# Fitting a nanobody to glycine cleavage protein H

How does a binder cover a surface where greasy side chains lie next to acidic ones and to exposed backbone? Burying nonpolar surface is favourable, but each polar group buried with it gives up water and needs a new partner. This site on glycine cleavage system protein H from Limosilactobacillus poses that problem across several strands and their adjoining loops.

Target sequence: MKTMDEYDDWWLVKEPSQEGTMVTIGFLSSRIQEWGHLLFLDLPMVGAILNRGDLFVSIEAANAITFSASPVTGKIIAINPALNGWVNHQASGSDWLMKLLIKD

Starting nanobody sequence: DVQLVESGGGLVQPGGSLRLSCAASESLSSIRTVAWYRQGPGEQRELVAVINRYDVTEYADSVKGRFTISRDNAKNMVYLLMSNLRPEDTAVYYCNRNYSGPWGQGTQVTVSS

This is the structural model for those sequences.
């Protein structure tokens, strides 16, 4: 069963999978409005293991240069290629950033 | 492909200070994010401090106010100045480019009286 939640800078959608819970995350629209349009995101590689609270992404945006912390503990299994590195379009809160596998 | 090599660890008494060094194999100005991590015995690796190419920094709550991350582009170095060290700061410290493995061997910091 899919569930949706919000934590800090992030929306999260959790859904079951064969290997545990898959979590898709993206930035809240309110954060993108605050930071301005996204210019560059410095993301970890697929396979990286994050702990909740780790400052894992560097955000370069029109009105901010900052970091965001991981909302979950898990392994990155997918990254949205349109949001990895230079962001050549106007990203929104509906854009997913990455998918992680968590094992509670 | 950037290599980051840690050094500067050692044995220090509680309340003491130590500066760790991270030498980059490429020009540091082209590296967007560098962070220090640590791993104590039987623990998961945790982020300690992060700095980006614009010198924006952030710290784990456990070290805020005691540790300072900085970079020197002319020397191709990232530093971690650790002050007011406590026994719980004992760990192997690693520098890495935004969780981009493989991890180096790290440098041991031991805080003991």
């Amino acid at each position: 069963m899919k569930t949706m939640d919000e934590y800090d800078d992030w929306w999260l959608v959790k859904e079951p999978s064969q290997e545990g819970t898959m979590v898709t995350i993206g930035f809240l629209s309110s954060r993108i409005q605050e930071w301005g349009h996204l210019l560059f995101l410095d993301l970890p590689m697929v396979g990286a293991i994050l702990n909740r609270g780790d400052l894992f992404v560097s955000i370069e945006a029109a009105n901010a240069i900052t970091f965001s912390a991981s909302p979950v503990t898990g392994k990155i299994i997918a990254i949205n290629p349109a949001l990895n590195g230079w962001v050549n379009h106007q990203a929104s809160g509906s854009d997913w950033l990455m998918k992680l596998l968590i094992k509670d | 492909d950037v290599q980051l090599v840690e050094s500067g660890g050692g044995l220090v008494q509680p309340g003491g200070s130590l500066r760790l060094s991270c030498a980059a194999s490429e020009s540091l100005s082209s590296i967007r994010t560098v962070a220090w991590y640590r791993q104590g015995p039987g623990e998961q690796r945790e982020l300690v401090a992060v700095i980006n190419r614009y010198d924006v920094t952030e710290y784990a709550d456990s070290v805020k106010g005691r540790f300072t991350i900085s970079r020197d582009n002319a020397k191709n170095m990232v530093y971690l100045l650790m002050s007011n060290l406590r026994p719980e700061d004992t760990a192997v410290y690693y520098c890495n480019r935004n969780y981009s493995g493989p991890w180096g061997q790290g440098t041991q910091v031991t805080v003991s009286s």

All structures and binding outcomes here are computed, and none is measured. Residues are numbered sequentially along each chain, without an antibody numbering scheme. Each candidate carries one or two replacements in the binder and is compared with the baseline, the best design so far.

## The centre of the interface

T33Y, in CDR1, yields a binder predicted to grip the target far less firmly than the baseline. The threonine makes two hydrogen bonds with target D42, one involving backbone. With tyrosine, no reliable pose emerges, suggesting that a large ring cannot fit where the small hydroxyl side chain sits.

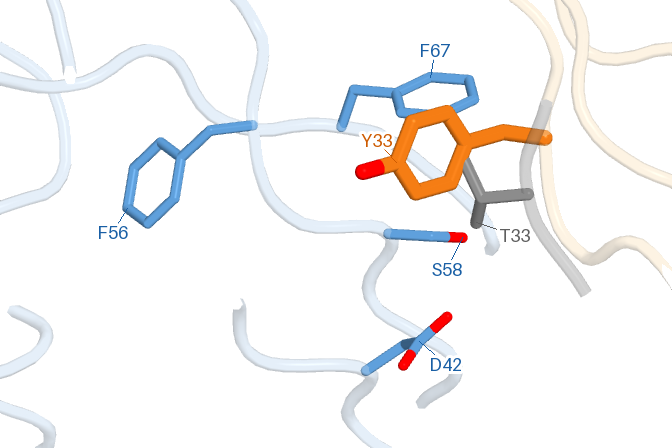
T33Y near target D42, F56, S58 and F67, with the old side chain gray, the new one orange and target residues blue. In every panel, a dashed line is a polar contact in that particular model; the discussion ignores those that don't recur across predictions.

Versus the baseline, N52S in CDR2 is predicted to bind about equally well. Serine keeps asparagine's packing on target F67 but loses its hydrogen bond to target S58. Binder T33 picks up a bond to S58, binder R53 gains contact with target F40, and binder Y54 loses its bond to target E60. These shifts may roughly cancel, and N52 stays.

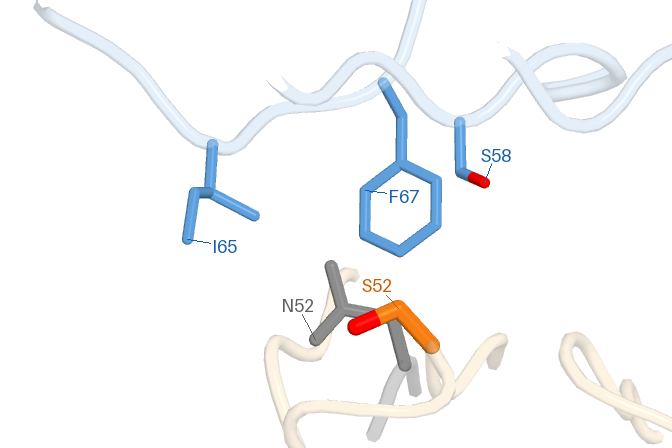
N52S beside target S58, I65 and F67.

Together, Y59W in CDR2 and N98V in CDR3 sharply decrease the binder's predicted affinity. Y59 only grazes target L55, whereas N98 hydrogen bonds to the backbone of target D42 and F56. The candidate has no dependable pose. Valine's side chain cannot hydrogen bond, which makes it a suspect, but the two effects are not separated.

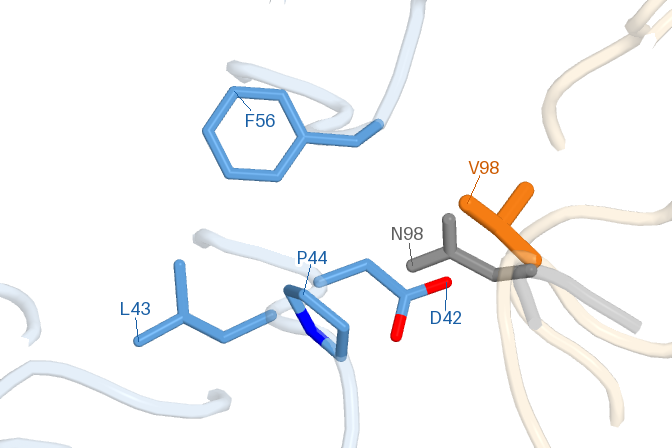
N98V near target D42, L43, P44 and F56.

With T33P and N52R, the modelled binder appears to hold the target far less tightly. The original residues bond to target D42 and S58 respectively, and the new pair cannot be placed with confidence. Proline lacks both a hydroxyl and a backbone NH, while arginine adds length and charge, so either could be responsible.

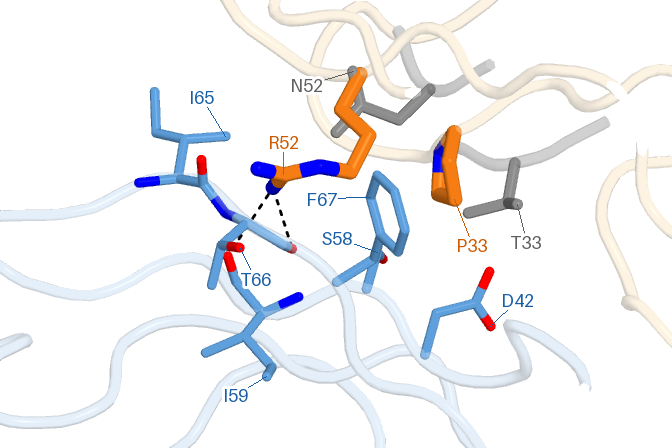
T33P and N52R among target D42, S58, I65 and F67.

## The CDR2 flank and CDR3

T57L, in CDR2, gives a binder expected to grip about as firmly as the baseline. Both threonine and leucine only brush target F67, so the extra hydrophobic surface probably has little to cover. Framework L47 gains contact with target D54, but the replacement is not kept.

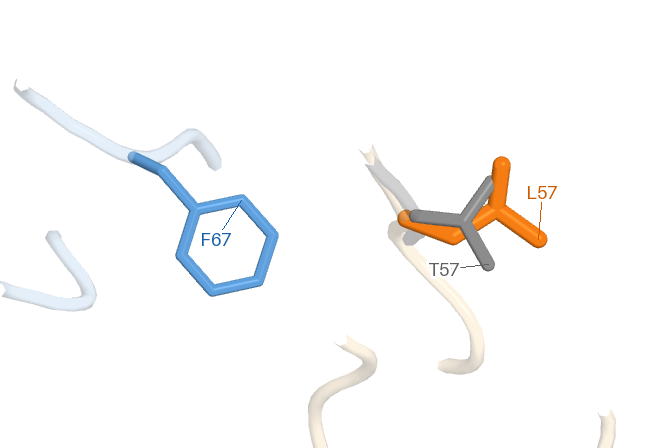
T57L near target F67.

Against the baseline, V50G in CDR2 binds worse in the prediction. Valine rests on target L55 and F67, and the glycine candidate finds no convincing pose. Removing the side chain probably leaves a gap over this nonpolar patch and may also loosen the binder's strand.

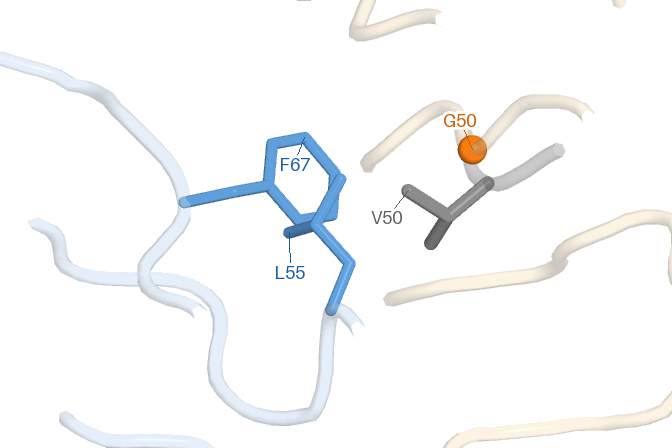
V50G opposite target L55 and F67.

Within the binder, N98D greatly decreases computed affinity. Asparagine's bonds to the backbone of target D42 and F56 give way to an uncertain pose. Aspartate has nearly the same shape, but its side chain donates no hydrogen bond and brings negative charge close to acidic D42, a likely double penalty.

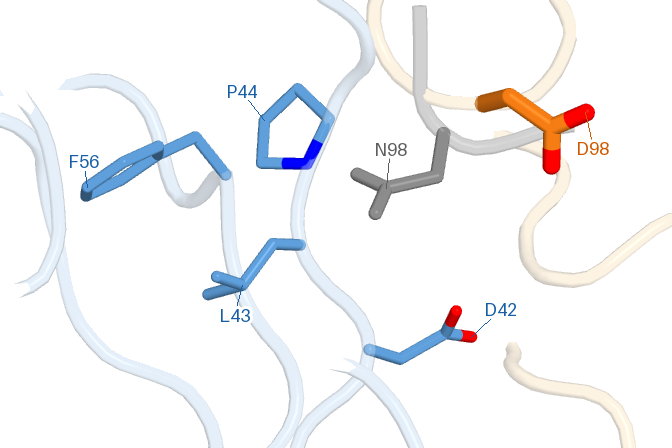
N98D near target D42, L43, P44 and F56.

With S100D in CDR3, the binder appears to bind less tightly in the model. Serine lies against target M45, while the aspartate version has no trustworthy placement. A carboxylate is costly to strip of water, and methionine presumably offers little in return.

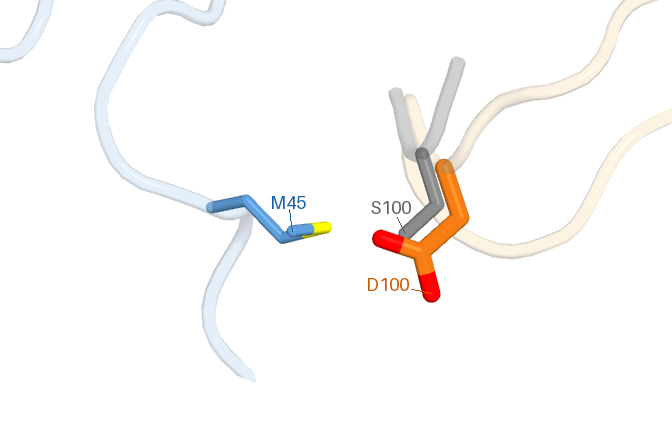
S100D beside target M45.

## Along CDR1 and CDR2

R32H, in CDR1, yields a binder whose predicted grip is about as firm as the baseline's. Arginine packs on target F40 and D42 and forms a salt bridge with target E60. Histidine keeps the packing without the bridge, suggesting that this ion pair adds little.

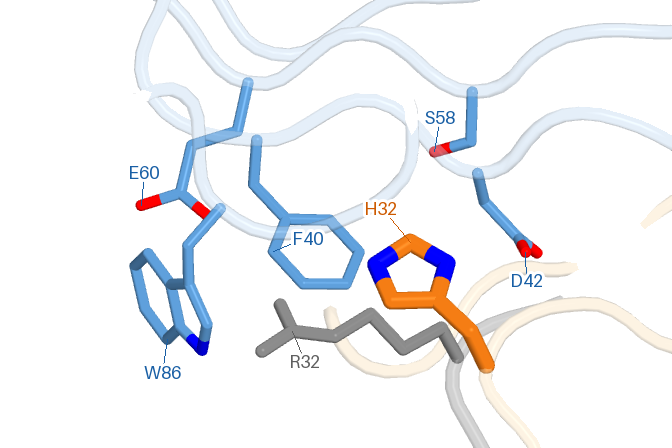
R32H among target F40, D42, E60 and W86.

Versus the baseline, R32M is also expected to bind about equally well. Methionine gives up both the bridge to target E60 and the packing on target F40, leaving a glancing contact with target D42. Position 32 therefore seems permissive, though arginine remains in the baseline.

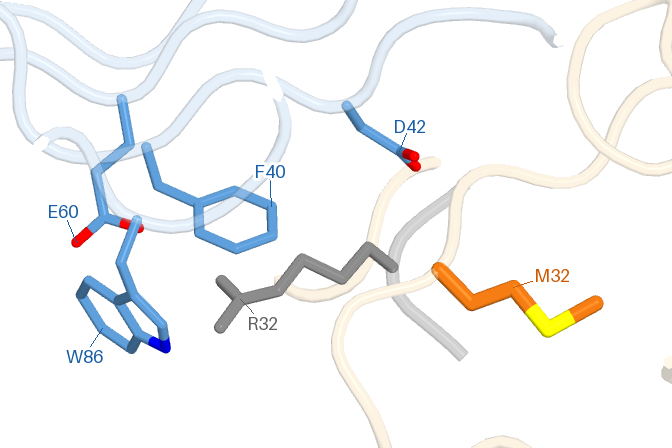
R32M near target F40, D42, E60 and W86.

On its own, N52R greatly lowers the binder's predicted affinity. Asparagine fits against target S58 and F67, but arginine yields no reliable pose. Since serine is tolerated, crowding or buried charge is a likelier cause than the lost hydrogen bond. This replacement could account for the earlier T33P and N52R result, leaving proline's effect unknown.

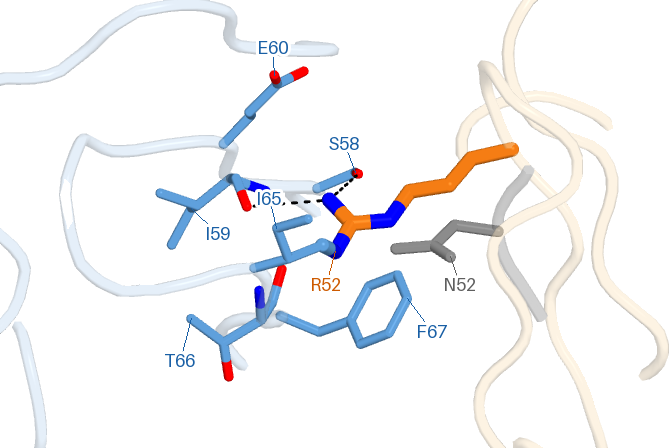
N52R among target S58, E60, I65 and F67.

With V50M, the modelled binder appears to bind about as tightly as before. Methionine keeps valine's contacts with target L55 and F67 and also reaches target F56, while binder L47 gains target D54. Taken with glycine, this suggests that the patch needs covering but does not reward extra reach. Valine stays.

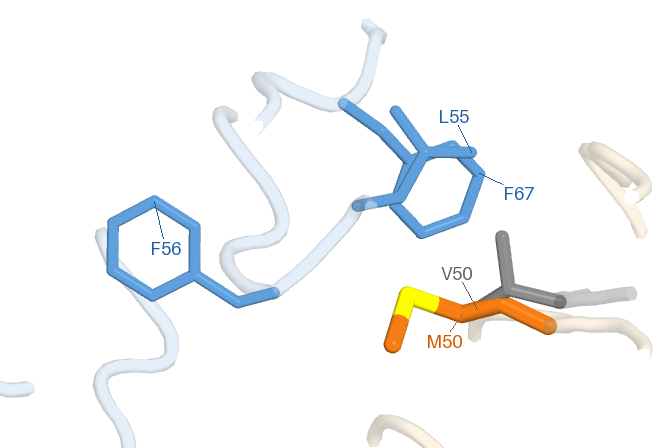
V50M against target L55, F56 and F67.

T33R produces a binder predicted to grip less firmly than the baseline. Arginine might seem a natural partner for target D42, yet threonine's hydrogen bonds to that residue are traded for an unresolved pose. As with tyrosine, the side chain is probably too large for the space.

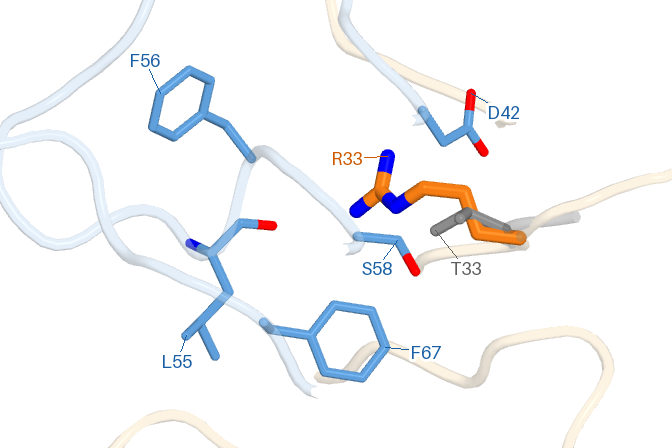
T33R laid onto the earlier design's pose, near target D42, F56, S58 and F67.

Compared with the baseline, Y59S is computed to bind about equally well. Tyrosine and serine alike make only marginal contact with target L55, so the ring seems dispensable. This points tentatively to N98V in the earlier pair, although tryptophan at 59 is not tested alone. The starting design is still the baseline.

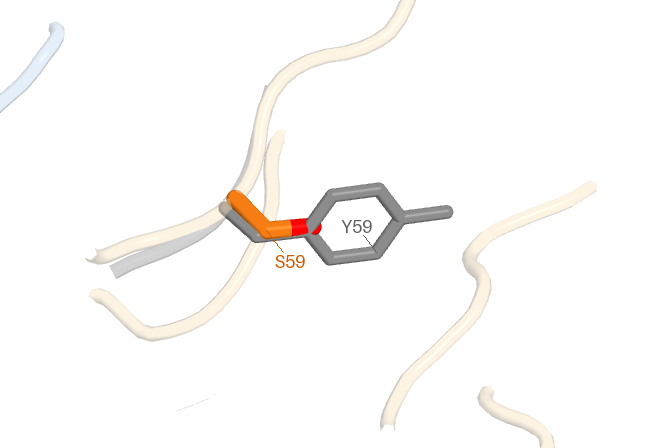
Y54's neighbour on the binder chain is not at issue here: the view shows Y59S, with no target residue close enough to be drawn.

In CDR2, Y54I greatly increases the binder's predicted affinity. Tyrosine hydrogen bonds to target E60 and packs on E60 and I65, whereas isoleucine packs on target I65 and makes no such bond. Binder R53 gains contact with target F40 and binder L47 with target D54, while binder V56 loses target F67. A compact aliphatic side chain may let the loop settle better, though the contacts do not fully explain so large a gain. Y54I enters the baseline.

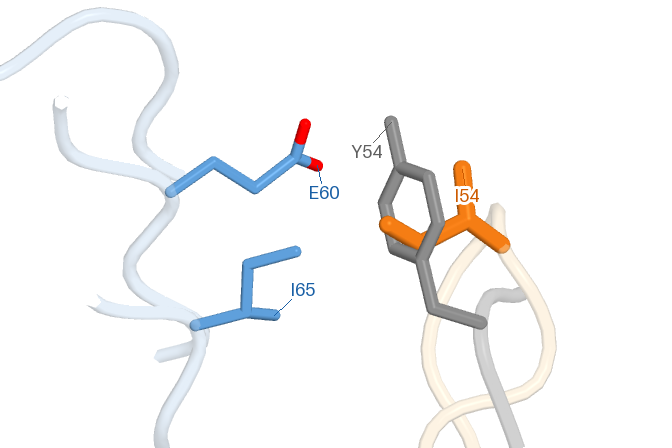
Y54I beside target E60 and I65.

## CDR3 and the patch around target F40

With N98W, the binder appears to bind more tightly in the prediction. Asparagine bonds to the backbone of target D42 and F56 and packs on F56. Tryptophan keeps the D42 bond and spreads over target D42, P44, L55, F56, V57, S58 and F67. Unlike valine or aspartate, it offers a broad nonpolar face together with an NH donor, which plausibly suits this mixed surface. Binder R45 loses its bond to target N51 and binder L47 its contact with target D54, but N98W is carried forward.

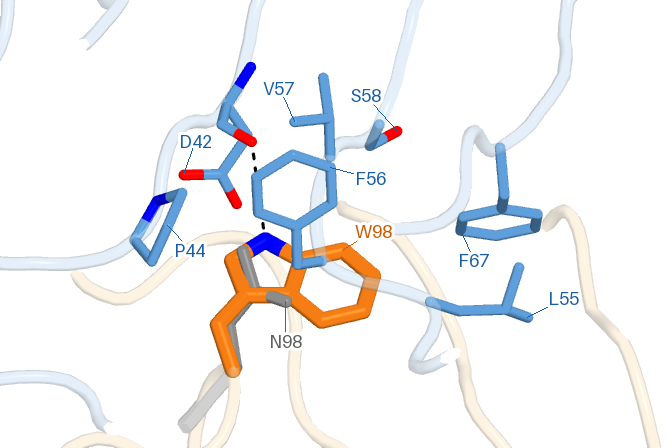
N98W among target D42, P44, L55, F56, V57, S58 and F67.

T57D with W98A yields a binder expected to grip far less firmly than the new baseline. Position 57 still only skims target F67, while alanine retains none of tryptophan's contacts in any steady way. Binder R97 and S100 also lose their holds on target L43 and M45 respectively, although binder R32 gains a salt bridge to target D42. The missing ring is the likelier cause, but a cost from aspartate cannot be excluded.

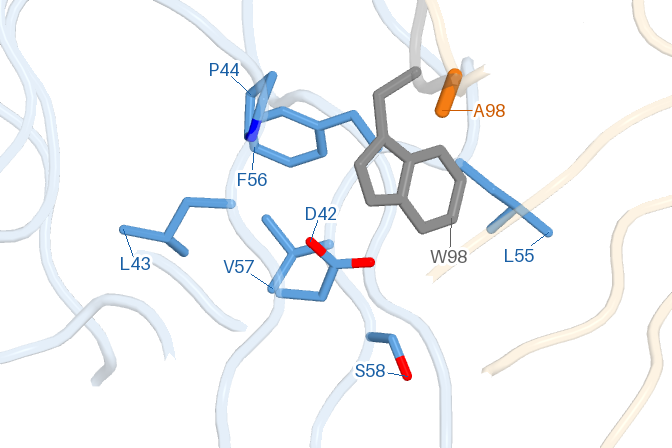
W98A near target D42, P44, L55, F56 and S58.

Versus the baseline, R53H in CDR2 is predicted to bind far worse. Here arginine lies on target F40 and W86 and forms a salt bridge with target E60, whereas histidine only touches E60. Its binder neighbours N52, I54 and V56 each lose a contact too. Among a few gains elsewhere, binder R32 takes up a bridge to E60 without rescuing the candidate. Arginine's long reach to the two aromatic rings thus probably matters alongside its charge, and R53 stays.

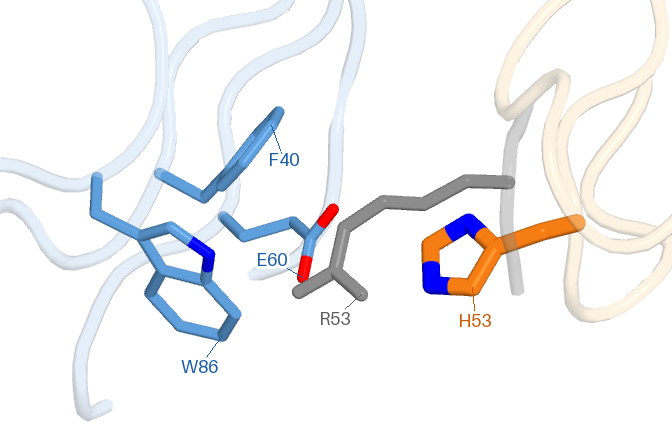
R53H near target F40, E60 and W86.

Within CDR3, Y99W and S100I together increase predicted affinity. Tryptophan keeps tyrosine's packing on target L50 and D54, adds target F56, and exchanges a hydrogen bond to D54 for one to the backbone of target L55. Isoleucine loses serine's bond to the backbone of target M45 but packs on M45, G47 and A48. Binder W98 gains a bond to target F56's backbone, while binder R97 loses its links to target D42 and L43. Broader nonpolar coverage may explain the gain, but neither replacement can be credited alone. Both are kept.

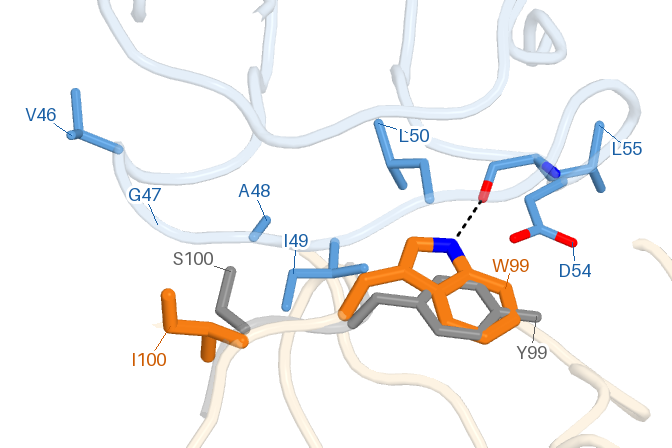
Y99W and S100I beside target G47, A48, L50, D54 and L55.

## What this target wants

The best design overall combines Y54I, N98W, Y99W and S100I. It has a confidently modelled interface and is predicted to bind far better than the start.

Final sequence: DVQLVESGGGLVQPGGSLRLSCAASESLSSIRTVAWYRQGPGEQRELVAVINRIDVTEYADSVKGRFTISRDNAKNMVYLLMSNLRPEDTAVYYCNRWWIGPWGQGTQVTVSS

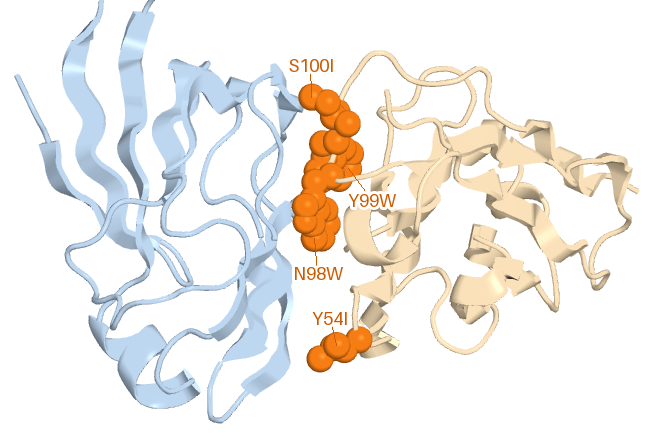
The whole final complex, with the target pale blue, the binder pale orange and side chains that differ from the start as orange spheres.

The predictions favor a large, mostly nonpolar CDR3 that still hydrogen bonds to the target's backbone. Tryptophan at binder position 98 covers the central surface around target P44, F56 and F67, and the pair W99 and I100 extends that coverage toward target L50 and M45. In CDR2, they favor isoleucine at 54 against target I65, arginine at 53 spanning target F40, W86 and E60, and valine or methionine at 50 over target F67.

They also favor small polar residues in the binder's seemingly tight spots: threonine at 33 for target D42, and asparagine or serine at 52. Binder positions 32, 57 and 59 tolerate the single replacements tried, without benefit. The changes to avoid, on these predictions, are bulk at 33 or 52, aspartate at 98 or 100, and trimming the side chains at 50, 53 or, most likely, 98.